# An antibody Fv against macrophage migration inhibitory factor, substitution by substitution

A lysine on one of the target's helices sat at the heart of this site, where both antibody chains met it with a mix of aromatic rings, backbone and negative charge. The target was macrophage migration inhibitory factor from Xenopus laevis, and the binder was an antibody Fv.

Target sequence: PVFTIRTNVCRDSVPDTLLSDLTKQLAKATGKPAEYIAIHIVPDQIMSFGDSTDPCAVCSLCSIGKIGGPQNKSYTKLLCDILTKQLNIPANRVYINYYDLNAANVGWNGSTFA

Starting binder: VH: EVTLKESGPALVKPTQTLTLTCTFSGFSLSTPGVEGGWIRQPPGKALEWLANIKNNDNKDYNPSLKNRLTISKDTSKNQVVLTMTNMDPVDTATYYCARIKNFAFDVWGQGTMVTVSS VL: DIQMTQSPSSLSASVGDRVTITCLASEDVLDYLAWYQQKPGKAPKLLIYAADNLQSGVPSRFSGSGSGTDYTLTISSLQPEDFATYYCQQVLSTSETFGGGTKVEIK

The two are predicted to dock like this:
């Protein structure tokens, strides 16, 4: 799984623990091994949400399986809680787009997962 | 060596405003990733969290007390200040300040007892 | 608000005993949980942060475990200096909460 955060929060406000905490919680929630989880944080972005430049984030979670209505509600809860705690971004200023990928469309280690 | 020391009045009358100061020694409040907070403990009772102030001046307050609490910091004096309005005898407690690191209170002051009585 | 239910409220134990103290959160706290020790008349002391990380200078007989809503502090072999009150704290929400405490007494 790949989780990406794009945010207008500045780099100096991103705690050192954010990468490891996201990896740990996503591994637990998805059941995927932590060594296959990639986290990408993109701070310092020019962004608005609802015509406001207050702290906000636009995120994506890409995974082979483990994407679905009930699961996505659970992911949204835990991810918003972490973003609020560690980045001070209110949950109502976060979008998370979920992508259920086909194994043939994910490359790793010189091959695909197909 | 990091130490914290609370200062303020030991006795406050009901309805008065309490101001407590926490002085940090051995590190700077402007250090990235370091925050401060206040906790109280009524005699014989459990710990109760009051407020946190973060390195970028973001603040969180105990929602049951937030209309009465103000937390601020003065990085030039290396101090964190807590103000609590409209004191009542039920607010009698030991008040602690503490440093936040790794999302936990890793260094505590010795505490200051505040008695609220007529 | 996230409620923290700490159990037991008190226990009696002998030196050398294995002691376990539990905290139950009303919702998942995502391992944002700390454990503190407090002796009478003294400030609390941090033992464990982030559910299972031992604070520097804390003896290895202390350990934290658990996840989700259920967390445990273990003292593998109780020492005379370990008779104290222990508190858990969730630090996930913007309304942080402590458990009610567990008093560990000499038997």
């Amino acid at each position: 799984p790949v989780f990406t955060i794009r945010t207008n929060v500045c780099r100096d406000s991103v705690p050192d623990t954010l990468l490891s905490d996201l990896t740990k919680q996503l591994a637990k929630a998805t059941g995927k091994p932590a060594e296959y989880i990639a986290i990408h944080i993109v701070p310092d972005q020019i962004m608005s949400f609802g015509d406001s430049t207050d702290p906000c984030a636009v995120c994506s979670l890409c995974s082979i399986g483990k994407i679905g209505g009930p699961q996505n509600k659970s992911y949204t809860k835990l991810l918003c809680d972490i973003l609020t705690k560690q980045l001070n971004i209110p949950a109502n200023r976060v979008y998370i787009n979920y992508y259920d990928l086909n194994a043939a469309n994910v490359g790793w280690n010189g091959s695909t997962f197909a | 060596e990091v130490t914290l020391k609370e200062s303020g009045p030991a006795l406050v009358k009901p309805t008065q405003t309490l101001t407590l100061t926490c002085t940090f020694s051995g590190f700077s409040l402007s250090t990235p990733g370091v925050e401060g907070g206040w906790i109280r403990q009524p005699p014989g009772k459990a710990l109760e969290w009051l407020a946190n102030i973060k390195n970028n001046d973001n603040k969180d307050y105990n929602p049951s007390l937030k209309n009465r609490l103000t937390i601020s910091k003065d990085t030039s004096k290396n101090q964190v200040v807590l103000t609590m309005t409209n004191m009542d005898p039920v607010d009698t407690a030991t008040y602690y300040c503490a440093r936040i690191k790794n999302f936990a209170f890793d260094v505590w002051g010795q505490g200051t007892m505040v008695t609220v009585s007529s | 608000d996230i409620q923290m239910t700490q159990s037991p409220s008190s226990l009696s134990a002998s030196v050398g005993d294995r002691v376990t103290i539990t905290c139950l959160a009303s919702e998942d706290v995502l391992d944002y949980l700390a454990w503190y020790q407090q002796k009478p008349g003294k400030a609390p002391k941090l033992l464990i942060y982030a559910a299972d990380n031992l604070q520097s200078g804390v003896p290895s007989r202390f350990s934290g475990s658990g996840s989700g809503t259920d967390y445990t502090l273990t003292i593998s072999s109780l020492q005379p200096e370990d008779f104290a009150t222990y508190y858990c704290q969730q630090v996930l929400s913007t309304s942080e909460t402590f458990g009610g405490g567990t008093k560990v007494e000499i038997k």

Every structure and change in binding that follows was computed, and none was measured. Numbering runs sequentially along each chain; binder residues carry VH or VL, and all others belong to the target.

At the start, that lysine, Lys85, formed a salt bridge with VL Glu96, hydrogen-bonded to the backbone of VL Val91, and lay against VL Tyr32 and VH Phe103. Each candidate was made from the running best and compared with it.

## Tryptophan in place of VL Asp31, tyrosine in place of VL Asp52

With these substitutions, the binder was predicted to fall far short of the running best, which remained the starting design. In CDR-L1, VL Asp31 had formed salt bridges with Lys24 and Lys28 and a hydrogen bond with Gln25, while VL Asp52 in CDR-L2 had only grazed Lys24. The candidate had no reliable bound arrangement. Trading acids for bulky rings beside lysines plausibly hurt, though neither substitution was tested alone.

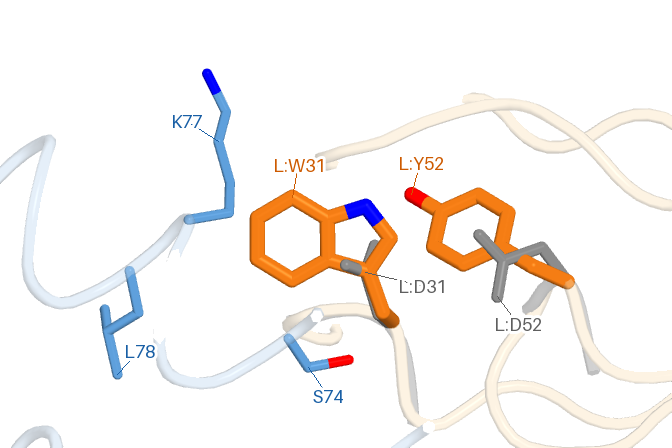
Tryptophan in place of VL Asp31 and tyrosine in place of VL Asp52, with the old binder overlaid on the new pose, old side chains gray, new ones orange, and target Ser74, Lys77 and Leu78 blue. Only one of the repeated predictions is pictured each time, with dashes for its possible hydrogen bonds; a bond that most other predictions lack is treated as absent in the text.

## Asparagine in place of VH Gly33, tryptophan in place of VL Glu96

Think of this pair as a large downgrade to predicted binding; it was dropped. VH Gly33 in CDR-H1 had made no lasting contact, whereas VL Glu96 in CDR-L3 had paired with Lys85. A big, neutral tryptophan cannot supply that salt bridge, making it the likelier cause, although the new pose was too uncertain to tell.

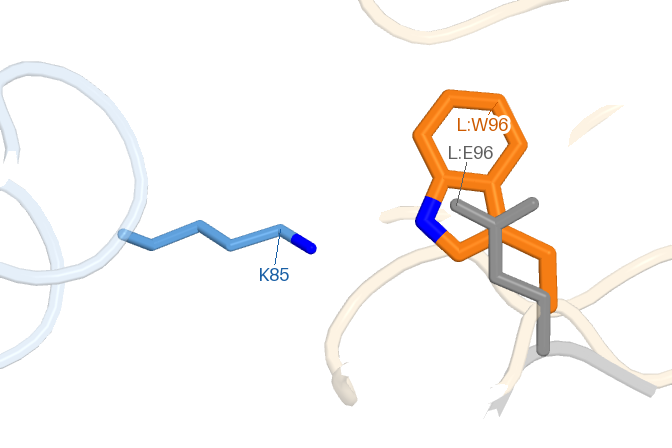
Tryptophan in place of VL Glu96, with target Lys85 and the old binder overlaid on the new pose.

## Isoleucine in place of VL Val29, glutamate in place of VL Asp31

The binder bearing these CDR-L1 substitutions was expected to stick slightly better, and it became the running best. VL Glu31 kept the salt bridges to Lys24 and Lys28 and the hydrogen bond to Gln25, carrying the same charge on a longer arm. VL position 29 made no steady contact before or after, so the contacts left the gain unexplained.

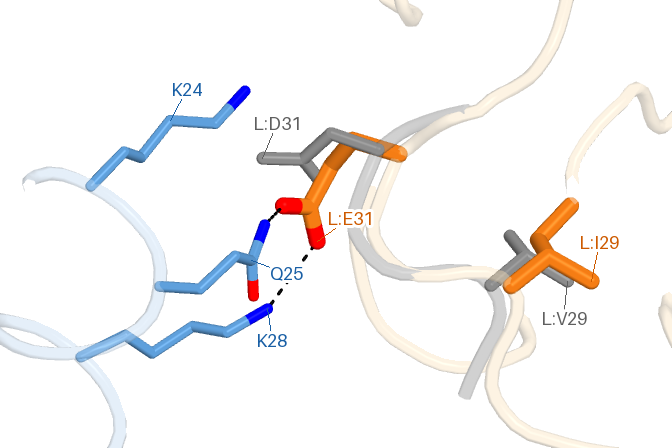
Glutamate in place of VL Asp31 and isoleucine in place of VL Val29, with target Lys24, Gln25 and Lys28.

## Serine in place of VH Val34, aspartate in place of VL Glu31

This pair was worth a look because it left predicted binding about the same, and the running best stood. VH position 34 in CDR-H1 stayed out of steady contact. VL Asp31 reached the same partners as glutamate had, and VL Tyr32 gained packing against Asp21. Either acid seemed to suit this patch.

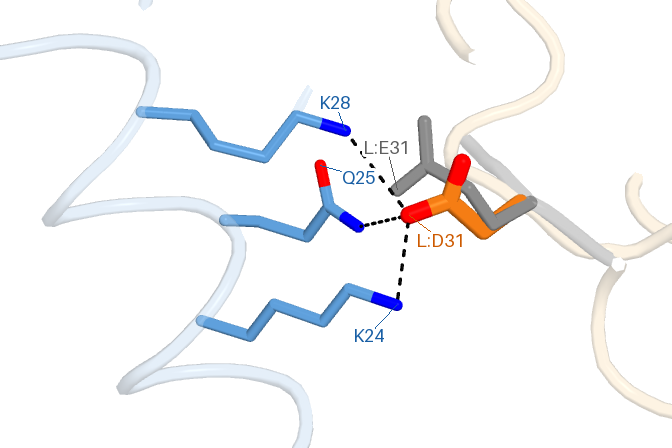
Aspartate in place of VL Glu31, with target Lys24, Gln25 and Lys28.

## Tyrosine in place of VH Phe103, aspartate in place of VL Glu31

With both in place, the modelled binder badly underperformed the running best and was set aside. VH Phe103 in CDR-H3 had rested against Pro15, Lys85 and Gln86; afterwards, no dependable pose emerged. Since aspartate at VL position 31 had just been tolerated, suspicion fell on tyrosine, whose hydroxyl can be costly to bury without a partner.

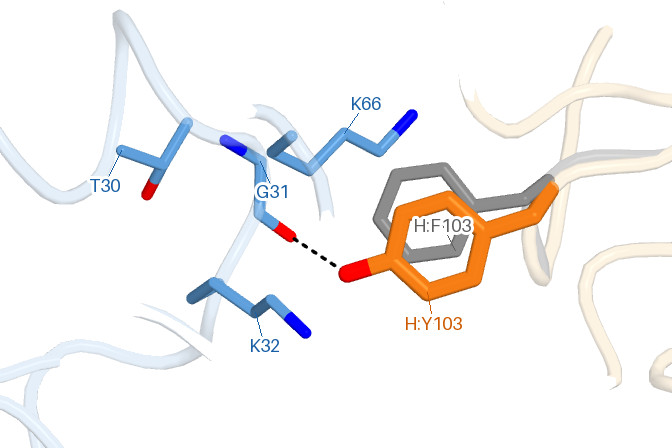
Tyrosine in place of VH Phe103, with target Thr30, Gly31, Lys32 and Lys66 and the old binder overlaid on the new pose.

## Asparagine in place of VH Asp60, alanine in place of VL Ser95

These amounted to a slight upgrade in predicted binding, and both were carried forward. One removed a charge from CDR-H2 and the other a hydroxyl from CDR-L3. Neither position steadily touched the target in either form, so the contacts offered no reason, and neither substitution could take the credit alone.

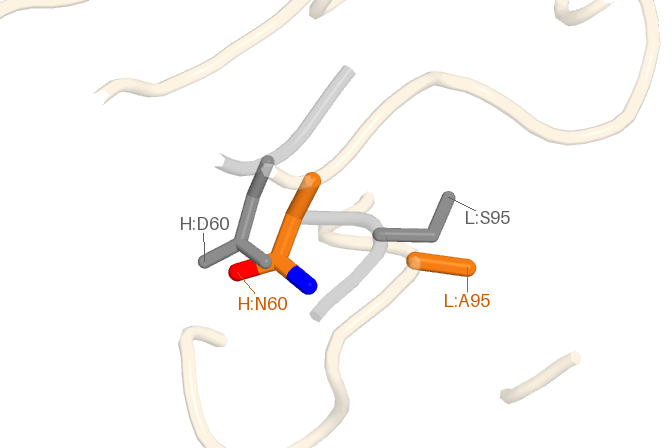
Asparagine in place of VH Asp60 and alanine in place of VL Ser95, with no target residue near enough to draw.

## Histidine in place of VL Tyr32

The binder bearing this histidine was predicted to hold the target far more weakly than the running best, and was not kept. VL Tyr32 in CDR-L1 had hydrogen-bonded to Asp21 and Gln86 while leaning on Lys85. The candidate could not be placed with confidence. Histidine is also aromatic and polar, but it was probably too short to do both jobs.

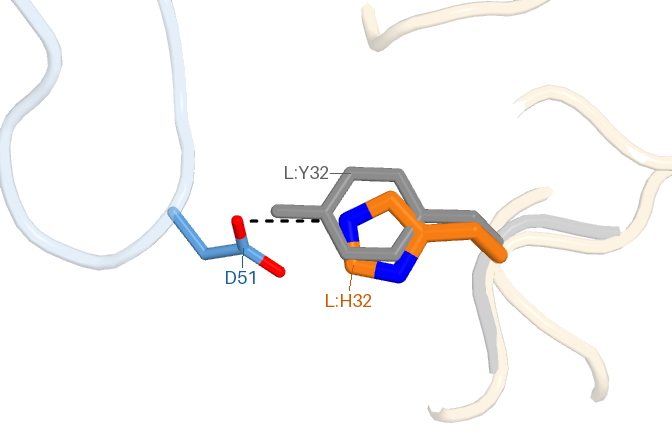
Histidine in place of VL Tyr32, with target Asp51 and the old binder overlaid on the new pose.

## Glutamate in place of VL Tyr32

Glutamate here deserved a look because it severely impaired computed binding, leaving the running best unchanged. One might have expected an acid to welcome Lys85, yet no trustworthy pose resulted. Like histidine, it lacked tyrosine's long, hydroxyl-tipped ring, and it may also have been repelled by Asp21.

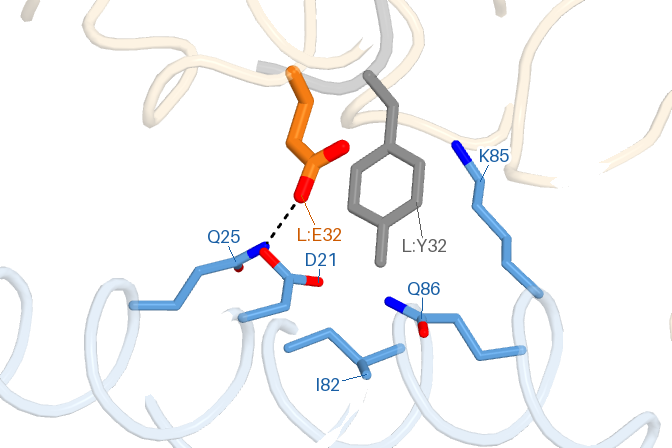
Glutamate in place of VL Tyr32, with target Asp21, Gln25, Ile82, Lys85 and Gln86.

## Serine in place of VH Ala104, tryptophan in place of VL Glu96

With this pair, predicted binding fell far below the running best, and neither substitution survived. VH Ala104 in CDR-H3 had no regular target partner, while VL Glu96 had held Lys85. The new interface was uncertain, but a repeat loss with a different companion pointed toward the tryptophan.

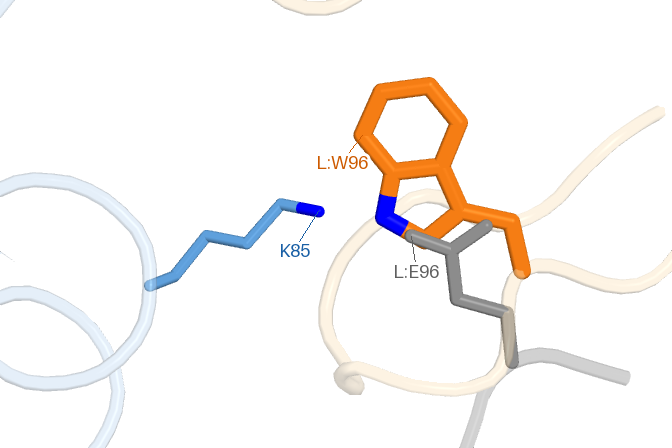
Tryptophan in place of VL Glu96, with target Lys85.

## Valine in place of VL Ile29

Think of this reversal as a downgrade to modelled binding, so isoleucine stayed. Neither side chain made steady contact, but nearby VL Glu31 lost its hydrogen bond to Gln25 and gained packing against Lys28. This isolated a benefit of isoleucine, perhaps in supporting CDR-L1. That explanation remained tentative, since the starting design had made the Gln25 bond through VL Asp31 with valine present.

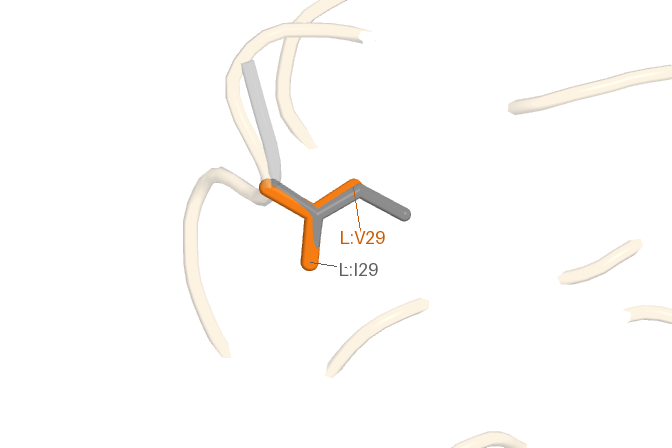
Valine in place of VL Ile29, with no target residue near enough to draw.

## Histidine in place of VH Lys54, leucine in place of VH Phe103

The binder carrying these was expected to stick slightly less well, and the running best held. VH Lys54 in CDR-H2 had hydrogen-bonded to Asn88, which histidine only brushed. VH Leu103 kept contact with Lys85 but lost Gln86.

Elsewhere, VH Asn58 exchanged packing for a hydrogen bond with Asn88, VH Pro32 met Asp12, and VL Glu31 settled against Lys24. VL Leu30 lost Ile82, while VL Glu27 no longer sat near the like charge of Asp81. These shifts may have cushioned the loss.

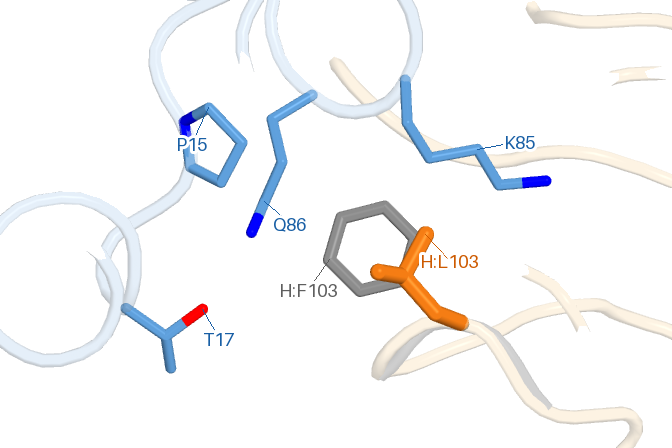
Leucine in place of VH Phe103, with target Pro15, Thr17, Lys85 and Gln86.

## Aspartate in place of VL Glu31, tryptophan in place of VL Glu96

This combination merited attention because it sharply weakened predicted binding; it was discarded. VL Glu31 had engaged Gln25 and Lys28, and VL Glu96 had engaged Lys85. No convincing pose remained. As the shorter acid had been tolerated earlier, losing the partner of Lys85 again seemed the likelier explanation.

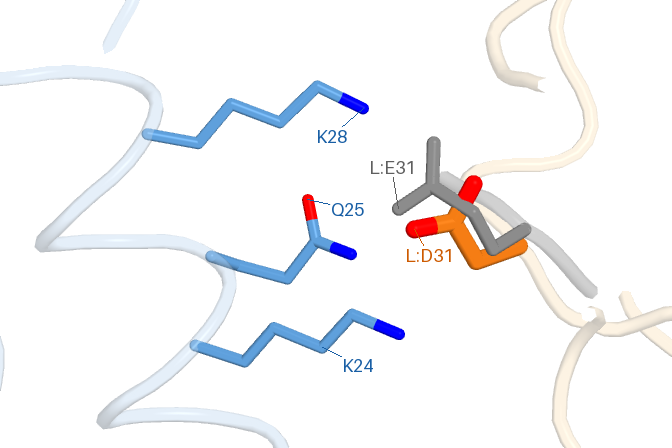
Aspartate in place of VL Glu31, with target Lys24, Gln25 and Lys28.

## Valine in place of VH Phe103, asparagine in place of VL Tyr32

With these in place, the binder was computed to trail the running best by a wide margin, and it went no further. Both rings had flanked Lys85 and contacted Gln86, and the tyrosine had also bonded to Asp21. The smaller replacements yielded no credible pose, presumably because they could not fill that space, though their effects could not be separated.

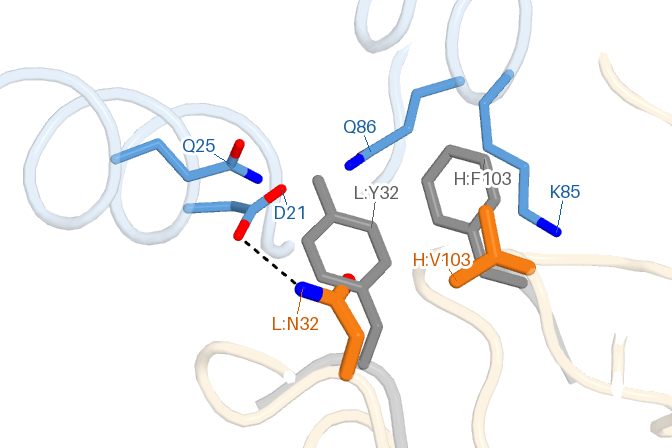
Asparagine in place of VL Tyr32 and valine in place of VH Phe103, with target Asp21, Gln25, Lys85 and Gln86 and the old binder overlaid on the new pose.

## Threonine in place of VL Leu30

This was a large downgrade to expected binding, and leucine was retained. In CDR-L1, VL Leu30 had nestled against Gln25, Leu78 and Ile82, with its backbone hydrogen-bonded to Gln25. With threonine, the binder's placement became unreliable. A shorter, more polar side chain probably covered that hydrophobic patch poorly.

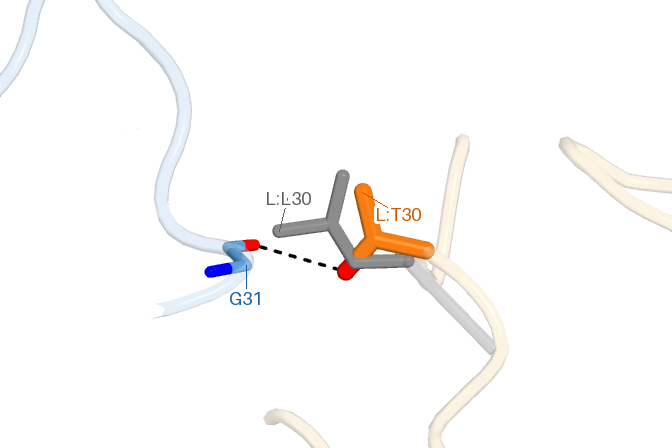
Threonine in place of VL Leu30, with target Gly31 and the old binder overlaid on the new pose.

## Alanine in place of VH Phe105

The binder bearing this alanine was predicted to stick better, and it became the running best. Neither residue at this CDR-H3 position made sustained contact with the target. Removing the ring might have let the loop or the two domains settle differently, but the contacts did not explain the gain.

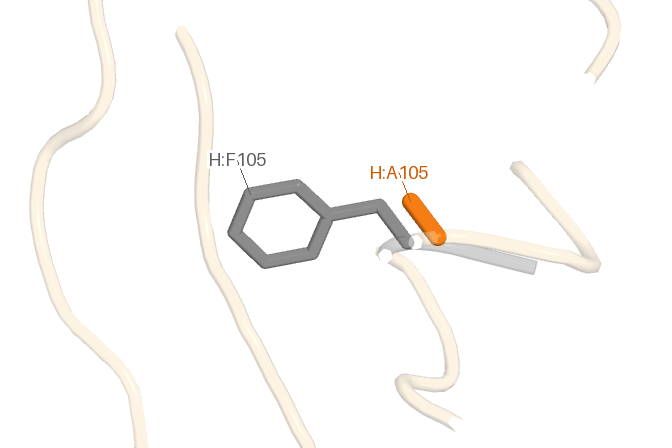
Alanine in place of VH Phe105, with no target residue near enough to draw.

## Glutamate in place of VH Lys54, histidine in place of VL Leu92

This pair was worth examining because it greatly impaired modelled binding, and it was left behind. VH Lys54 had lain against Asn88, hydrogen-bonding to it and to the backbone of Lys85. VL Leu92 in CDR-L3 had rested on Asp81. The new pose was doubtful. Glutamate cannot donate hydrogen bonds as lysine does, and histidine changed leucine's shape and polarity, so either could have contributed.

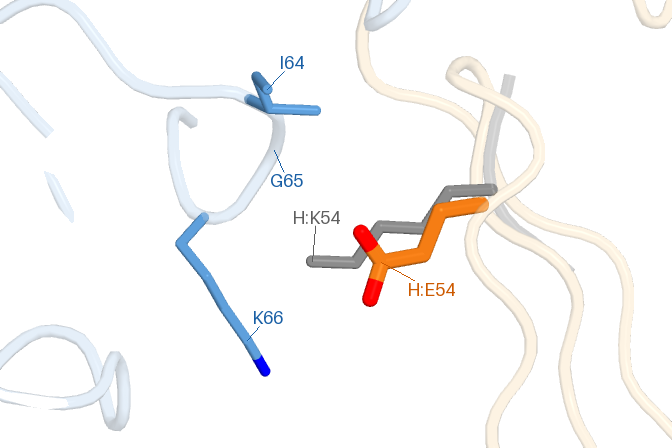
Glutamate in place of VH Lys54, with target Ile64, Gly65 and Lys66 and the old binder overlaid on the new pose.

## Serine in place of VL Ala95, tryptophan in place of VL Glu96

With these neighbouring substitutions, the binder was predicted to bind far worse than the running best, which stood. VL Ala95 had no steady contact, and serine merely restored the starting residue. Tryptophan once more removed the acid facing Lys85, the probable reason no secure pose was found.

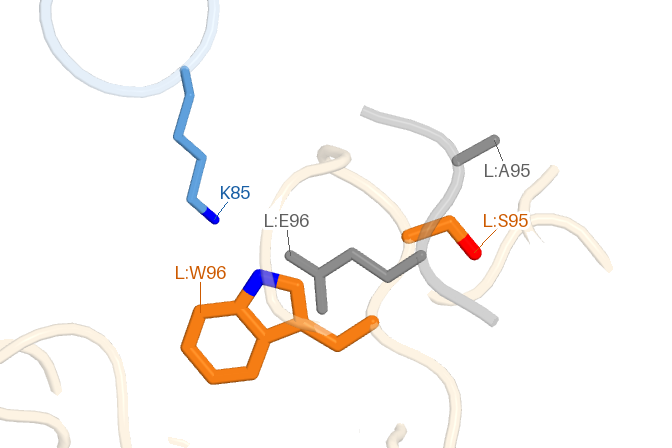
Tryptophan in place of VL Glu96 and serine in place of VL Ala95, with target Lys85.

## The overall best and what the target wanted

The overall best was the candidate that introduced VH Ala105. It also carried VH Asn60, VL Ile29, VL Glu31 and VL Ala95. Its predicted binding was far better than the starting design's, with moderate confidence in the interface.

Final binder: VH: EVTLKESGPALVKPTQTLTLTCTFSGFSLSTPGVEGGWIRQPPGKALEWLANIKNNDNKNYNPSLKNRLTISKDTSKNQVVLTMTNMDPVDTATYYCARIKNFAADVWGQGTMVTVSS VL: DIQMTQSPSSLSASVGDRVTITCLASEDILEYLAWYQQKPGKAPKLLIYAADNLQSGVPSRFSGSGSGTDYTLTISSLQPEDFATYYCQQVLSTAETFGGGTKVEIK

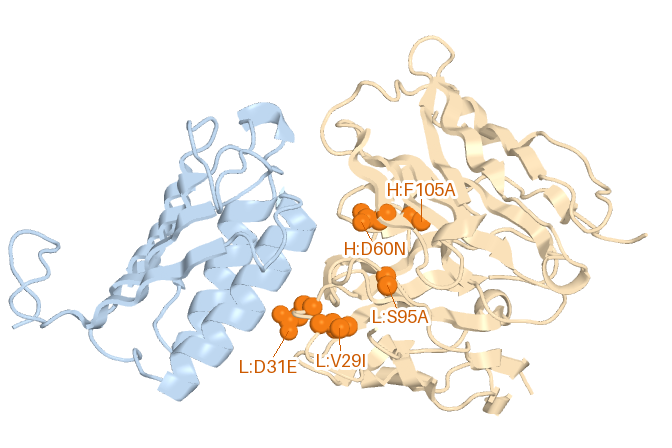
The final complex, with the target pale blue, the binder pale orange and side chains that differ from the start as orange spheres.

The predictions favored surrounding Lys85 with an acid at VL position 96, tyrosine at VL position 32, phenylalanine at VH position 103 and the backbone of VL Val91. They also favored hydrophobic VL Leu30 against Leu78 and Ile82, and either acid at VL position 31 facing Lys24 and Lys28. Polar contacts rounded out the interface: VH Lys54 and VH Asn58 bonded to Asn88, VH Asn56 to Ser13, and VL Glu27 paired with Lys77. Away from direct contact, VL Ile29 and VH Ala105 each had support from a single substitution.

The predictions argued against histidine or glutamate in place of VL Tyr32, and against threonine in place of VL Leu30. Tryptophan in place of VL Glu96 fared badly in every pairing, though it was never tried alone. More tentatively, they discouraged a bulky neutral residue at VL position 31, tyrosine at VH position 103 and an acid at VH position 54. Overall, they favored preserving the chemistry that touched the target while adjusting the residues behind it.